Researcher: The surface this nanobody covers spans strands, helices and loops of a thioesterase domain-containing protein from Novosphingobium malaysiense.

The target is: MADKGNNALLGIRYHAHSPEWIELAMPWSEAFVDDPAAGSMATGAIMTLLDNTAGTSIYLQRGGFLPQVTLDLRADYLRPAKPRSTIICRSECFKWNASTALTRGIAYDETPEDPVCHVTATFMLL

The starting nanobody is: QVQLVESGGGLVQAGGSLRLSCAASGFTFSISSMHWYRQAPGKEREWVAAIILDDGSLHYADSVKGRFTISRDNAKNTVYLQMNSLKPEDTAVYYCNVLVVENGYFLHGYWGQGTQVTVSA

The predicted pose of the binder on its target:
Amino acid sequence: MADKGNNALLGIRYHAHSPEWIELAMPWSEAFVDDPAAGSMATGAIMTLLDNTAGTSIYLQRGGFLPQVTLDLRADYLRPAKPRSTIICRSECFKWNASTALTRGIAYDETPEDPVCHVTATFMLL
Amino acid sequence: QVQLVESGGGLVQAGGSLRLSCAASGFTFSISSMHWYRQAPGKEREWVAAIILDDGSLHYADSVKGRFTISRDNAKNTVYLQMNSLKPEDTAVYYCNVLVVENGYFLHGYWGQGTQVTVSA
């Protein structure tokens, strides 16, 4: 289920896009750290970034904002994000029809070749 | 008030060329990219080409690569689509689409009214 309320609170901002994918970034903030000694961003905050980026990749495919609802979002975490790092999520909408869209993507802290997680999602198009 | 105005459409014989223009005005937010889409009767709208203003990169759908060229003038308010070697399958209404980032995070899109391109055999 998508987190509908907190994009501005998390500092989520546009990073880049291509015709197929979009990147949103979440700057590091000590307010969103699970373990202050480790300095890594909490997985809940990262999940919000993933859902937002996946949804925005559908807006990219549709040429702008249209109503949609997250049906499913799955993240497979490979490692914790590096301490004090901005997290960037890249997502693309790779399959769609009139009612449904599928997205795939990654989150990374330094380079997309060394991701923190892989993400897939399914959206209902309204 | 935001305006996107397409022009340059018309009737052309197969193998011919047309140049579409999209004049953009009234934007108060940063434009992220400019796109061309097309829609043939009874079909879904399909993406054709884009220029990404972040890095200046140019992108094309496979069906138009090598035949169409997207470009932007020095004033950065007009985007063009040069269409060469036109085929009857290119017949469609062509739409300009501009994506902007509002408030640093929200992706919003604007559309023009469209210009008709008709390619006869």
């Amino acid at each position: 289920m998508a987190d509908k309320g907190n994009n501005a609170l998390l500092g989520i901002r546009y990073h880049a896009h291509s015709p197929e994918w979009i990147e949103l970034a979440m700057p590091w903030s000590e307010a969103f750290v699970d373990d202050p000694a480790a300095g890594s961003m909490a997985t809940g905050a990262i999940m919000t970034l993933l859902d937002n980026t996946a949804g925005t990749s559908i807006y990219l495919q549709r040429g702008g904002f249209l109503p949609q609802v997250t049906l499913d979002l799955r993240a497979d975490y490979l490692r914790p994000a590096k301490p004090r790092s901005t997290i960037i999520c890249r997502s693309e909408c790779f399959k769609w029809n009139a009612s449904t869209a599928l997205t795939r993507g990654i989150a990374y802290d330094e380079t997309p070749e060394d991701p923190v997680c892989h993400v897939t999602a399914t959206f209902m198009l309204l | 008030q935001v305006q996107l105005v397409e022009s340059g459409g018309g009737l052309v014989q197969a193998g011919g060329s047309l140049r579409l223009s999209c004049a953009a005005s009234g934007f108060t937010f940063s434009i992220s990219s400019m796109h061309w889409y097309r829609q043939a009767p009874g079909k879904e709208r399909e993406w054709v080409a884009a220029i990404i203003l972040d890095d200046g990169s140019l992108h094309y759908a496979d069906s138009v690569k090598g035949r169409f060229t997207i470009s932007r003038d020095n004033a950065k308010n007009t985007v063009y689509l040069q269409m060469n070697s036109l085929k009857p399958e290119d017949t469609a209404v062509y739409y300009c689409n501009v994506l902007v980032v509002e408030n640093g995070y929200f992706l919003h899109g604007y559309w023009g009214q469209g210009t008709q391109v008709t390619v006869s055999a």

Numbering runs sequentially along each chain, without an antibody scheme. How do they meet?

Modeller: CDR1 and CDR2 face the target stretch from Y14 to P19, while CDR3 reaches from target R13 across the helix bearing L60 to the G63 loop. All structures and binding effects here are computed; none is measured experimentally. Each variant builds on the best design so far, the baseline.

Researcher: I52 in CDR2 rests against target S18 and P19. What does I52H do?

Modeller: It is predicted to diminish binding sharply. No reliable bound arrangement emerges, so a poor fit for the polar ring is only a guess.

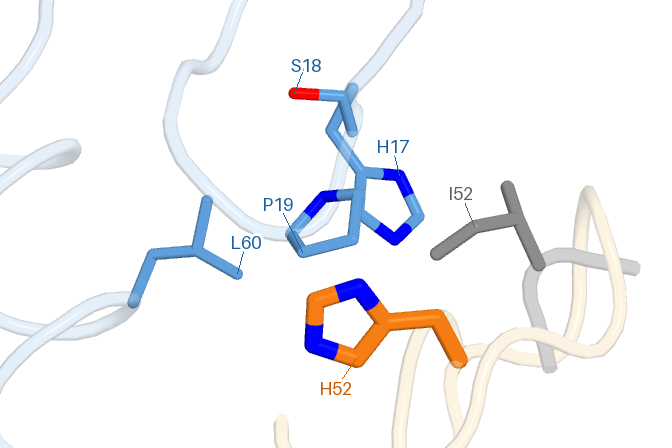
I52H, with the old side chain gray, the new one orange, and target H17, S18, P19 and L60 blue. The close-ups each come from a single predicted structure, whose polar contacts are dashed; the text goes by what most predictions agree on, which may be fewer bonds.

Researcher: What about S30P in CDR1, where serine makes no lasting target contact?

Modeller: This is expected to enhance affinity and becomes the baseline. Proline makes no lasting contact either, and binder S32 loses its hydrogen bonds to target Y14 and H17. The contacts don't explain the gain, though proline may favorably restrict the loop.

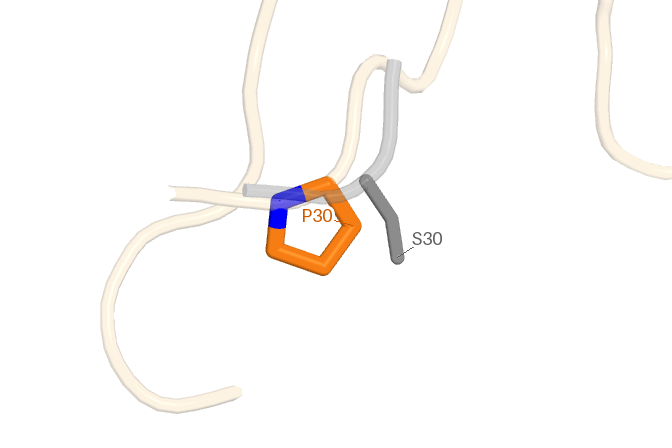
S30P, with no target residue near enough to show.

Researcher: N97 in CDR3 touches target G63 and hydrogen-bonds to its backbone. How does N97Q fare?

Modeller: It is expected to hurt badly. Glutamine only grazes G63. Binder S32 regains its bonds, but binder L99 leaves G63, and binder L107 leaves target T56 and L60. The extra methylene probably displaces CDR3.

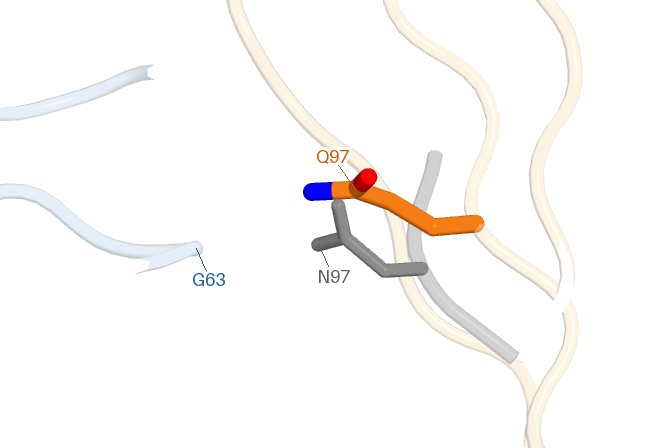
N97Q beside target G63.

Researcher: D54 in CDR2 lies against target Y14 and hydrogen-bonds to it. And D54P?

Modeller: Predicted binding hardly changes, so aspartate stays. Proline keeps the packing without the bond. New contacts may compensate: binder I52 meets target H17, and binder Y105 and F106 reach target K4.

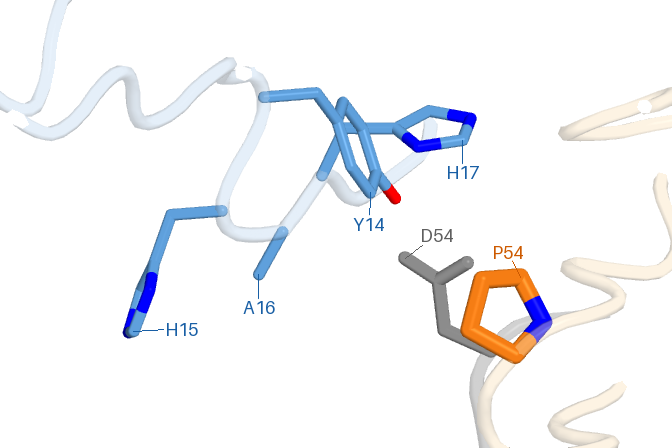
D54P with target Y14, H15, A16 and H17.

Researcher: S32 in CDR1 now only brushes target Y14 and H17. What happens with S32I?

Modeller: The edit is predicted to boost binding and joins S30P in the baseline. Isoleucine packs against both residues, and binder S33 and I52 also settle against H17. Its branched hydrocarbon likely covers these rings better than a small hydroxyl group can.

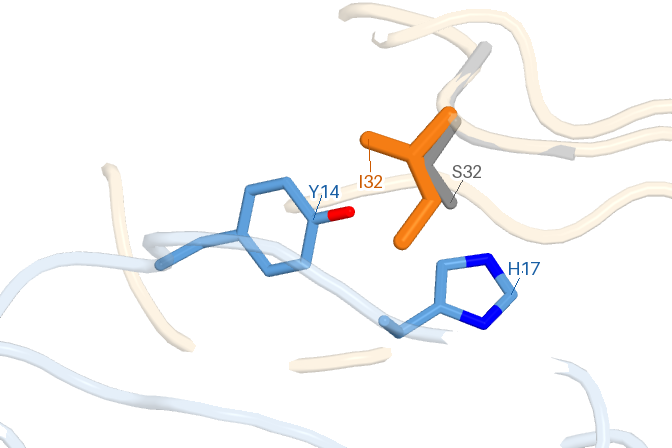
S32I beside target Y14 and H17.

Researcher: G109 in CDR3 skims target G63, G64 and F65. What of G109D?

Modeller: Expect a large reduction in affinity. The complex cannot be modelled with confidence; perhaps there is no room for a side chain so near the target loop.

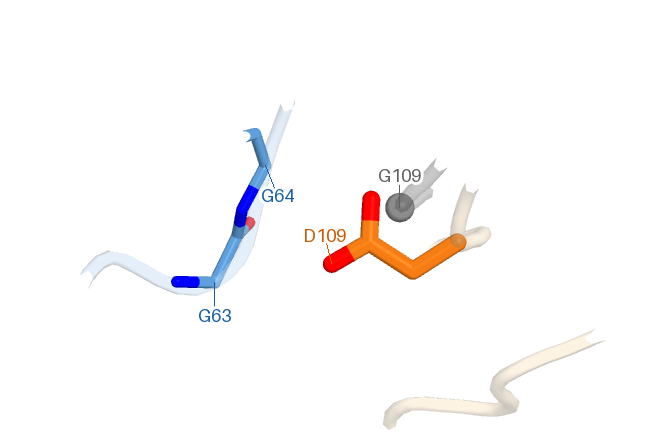
G109D near target G63 and G64.

Researcher: F106 in CDR3 leans on target F65. Does F106L matter?

Modeller: Predicted affinity is about level, and the baseline stands. Leucine scarcely reaches F65, suggesting that this aromatic pairing contributes little.

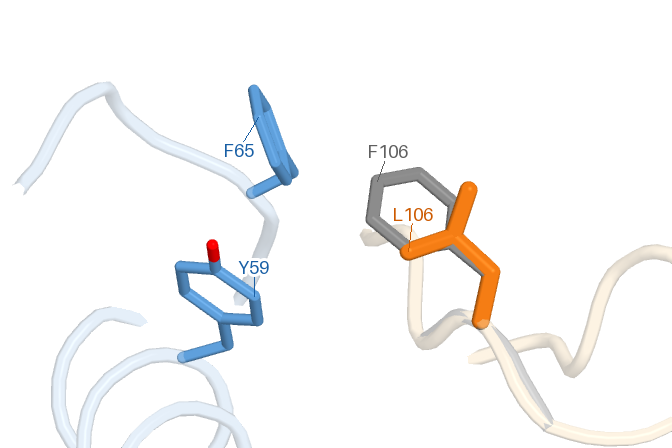
F106L with target Y59 and F65.

Researcher: G104 in CDR3 shares a backbone-to-backbone hydrogen bond with target Y14. What follows from G104K?

Modeller: It is predicted to diminish binding greatly. The bond survives and lysine lies against target R13, but binder N97 loses its bond to target G63, and binder L99 and S33 lose packing. Adding bulk and positive charge beside arginine may shift the nanobody.

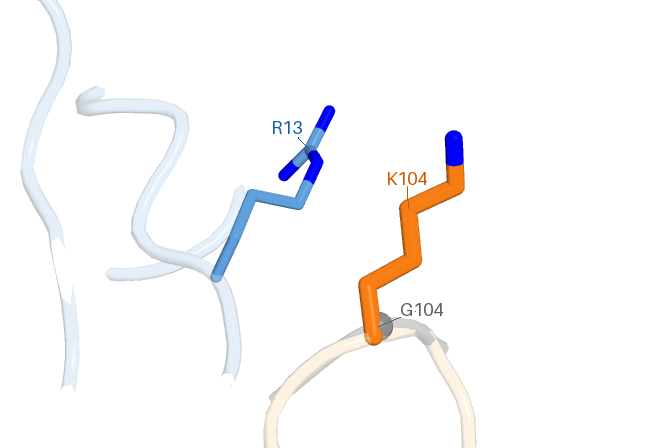
G104K beside target R13.

Researcher: Y110 in CDR3 has only a glancing contact with target G63. How about Y110I?

Modeller: It is expected neither to help nor to hurt, and isn't kept. Isoleucine has no persistent target contact, so the ring seems dispensable.

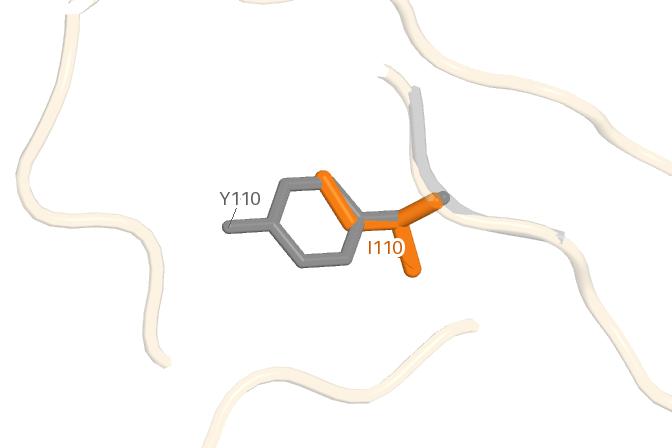
Y110I, with no target residue close enough to draw.

Researcher: Back at binder G109, which skims the target's G63 loop, what does G109S do?

Modeller: Serine is expected to hurt considerably. It hydrogen-bonds to the G63 backbone, but binder N97 loses its own bond there. Binder L99 trades G63 for target H17, and binder L107 leaves target Y59. As with aspartate, a side chain here probably crowds the loop.

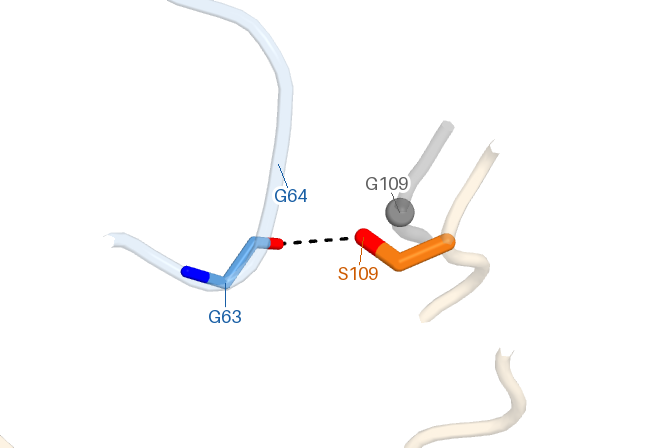
G109S near target G63 and G64.

Researcher: L99 in CDR3 sits against target G63. What comes of L99R?

Modeller: That variant is expected to reduce affinity steeply. Arginine contacts target L60 and bonds to its backbone, and binder L107 reaches target I22. However, this position's G63 packing disappears, as does binder S33's packing against target H17. A long, charged chain may disturb a space suited to leucine.

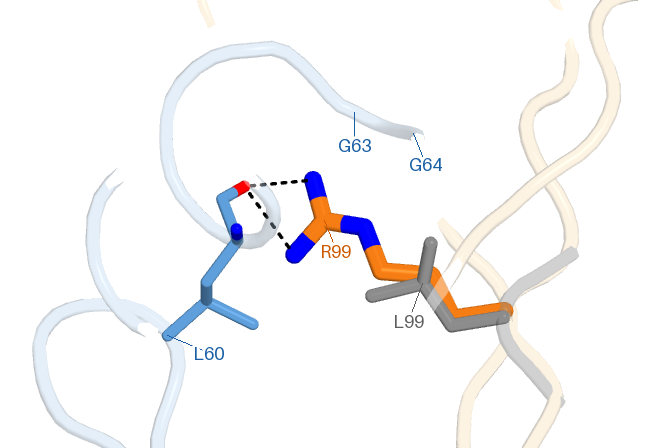
L99R with target L60, G63 and G64.

Researcher: And Y110R, replacing the binder tyrosine that grazes target G63?

Modeller: No appreciable change in binding is predicted, so tyrosine remains. Arginine, like isoleucine, finds no steady partner, consistent with a peripheral position.

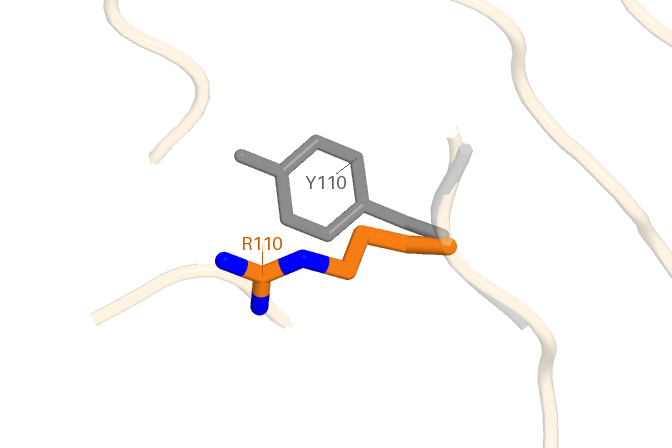
Y110R, with no target residue within drawing range.

Researcher: Binder I52 now rests on target H17. How does I52A compare?

Modeller: Binding is predicted to diminish substantially. Alanine loses that contact, and binder S33 and D54 lose packing against target H17 and Y14 respectively, although binder Y105 bonds to target K4's backbone. Taken with histidine, this suggests that isoleucine's nonpolar shape supports its neighbors.

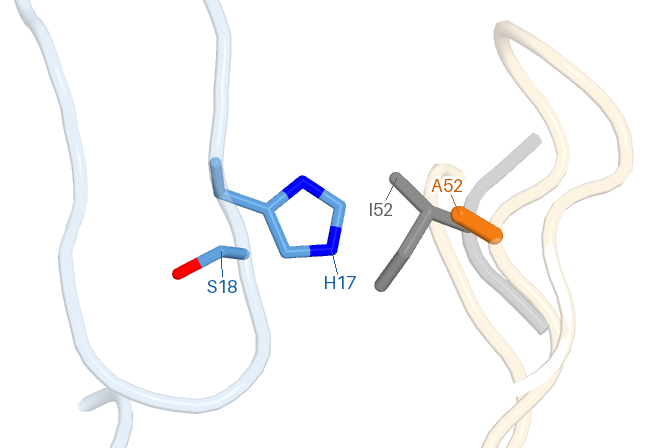
I52A near target H17 and S18.

Researcher: Y105 in CDR3 covers target N7, I12 and R13. What about Y105W?

Modeller: Expected affinity is much the same, leaving the baseline in place. Tryptophan keeps those contacts and adds target K4, so either aromatic side chain apparently suffices.

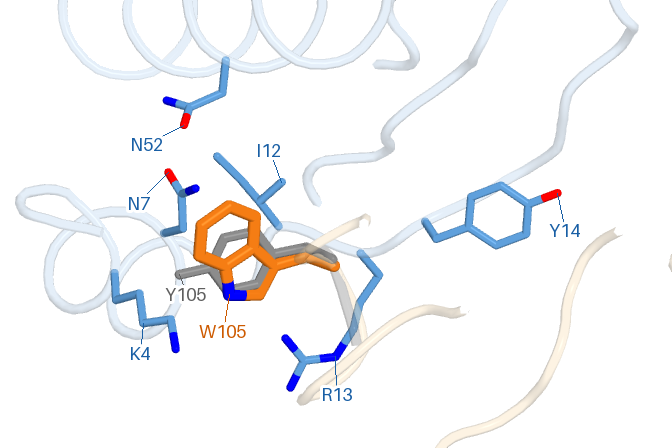
Y105W among target K4, N7, I12 and R13.

Researcher: What does D54W do, given the binder aspartate's packing and hydrogen bond with target Y14?

Modeller: It is expected to hurt severely. Tryptophan leaves Y14 to touch target A16 and bond to H17's backbone. Binder I52 and Y105 gain contacts, but binder S33 loses H17 packing and binder W111 loses its bond to target G63. Since compact proline retains Y14 and is tolerated, bulk or lost Y14 packing is the likely problem.

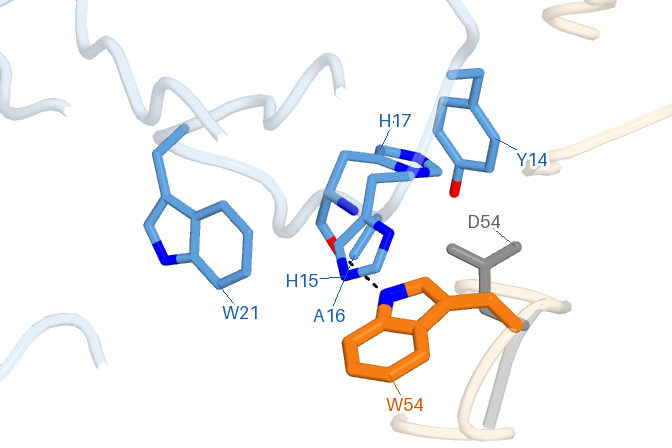
D54W with target Y14, A16 and H17.

Researcher: Which design comes out best overall?

Modeller: The one carrying S30P and S32I, which is predicted to bind far better than the start, with a confidently modelled interface.

Its sequence is: QVQLVESGGGLVQAGGSLRLSCAASGFTFPIISMHWYRQAPGKEREWVAAIILDDGSLHYADSVKGRFTISRDNAKNTVYLQMNSLKPEDTAVYYCNVLVVENGYFLHGYWGQGTQVTVSA

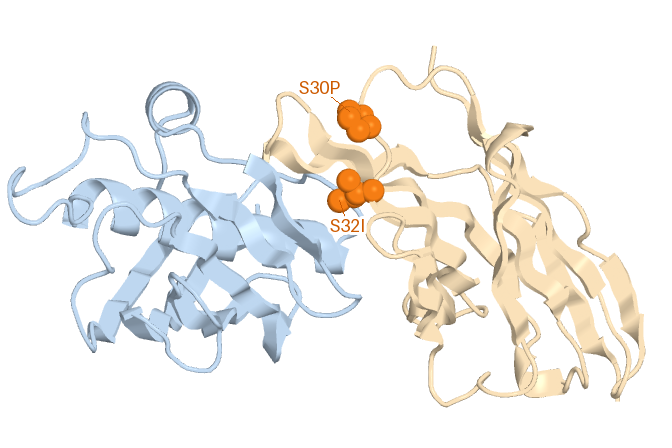
The final complex, with the target pale blue, the binder pale orange, and the S30P and S32I side chains as orange spheres.

Researcher: What does this target want from a binder?

Modeller: The predictions favor nonpolar cover for target Y14 and H17, supplied by binder I32, I52 and V101, with hydrogen bonds from binder S33 and the G104 backbone. They also favor proline at binder position 30 and a compact residue touching Y14 at 54.

Target G63 suits a close fit from the binder's short N97 amide, nonpolar L99 and framework W111, with glycine at 109. Binder L107 covers the neighboring helix, and binder W47 and H59 meet target P19. Binder positions 105, 106 and 110 tolerate the replacements tried.

The predictions argue against adding side chains at binder G104 or G109, lengthening N97, putting arginine at 99 or tryptophan at 54, and exchanging I52 for alanine or histidine. A new contact is often a poor trade when it unsettles those around target H17 and G63.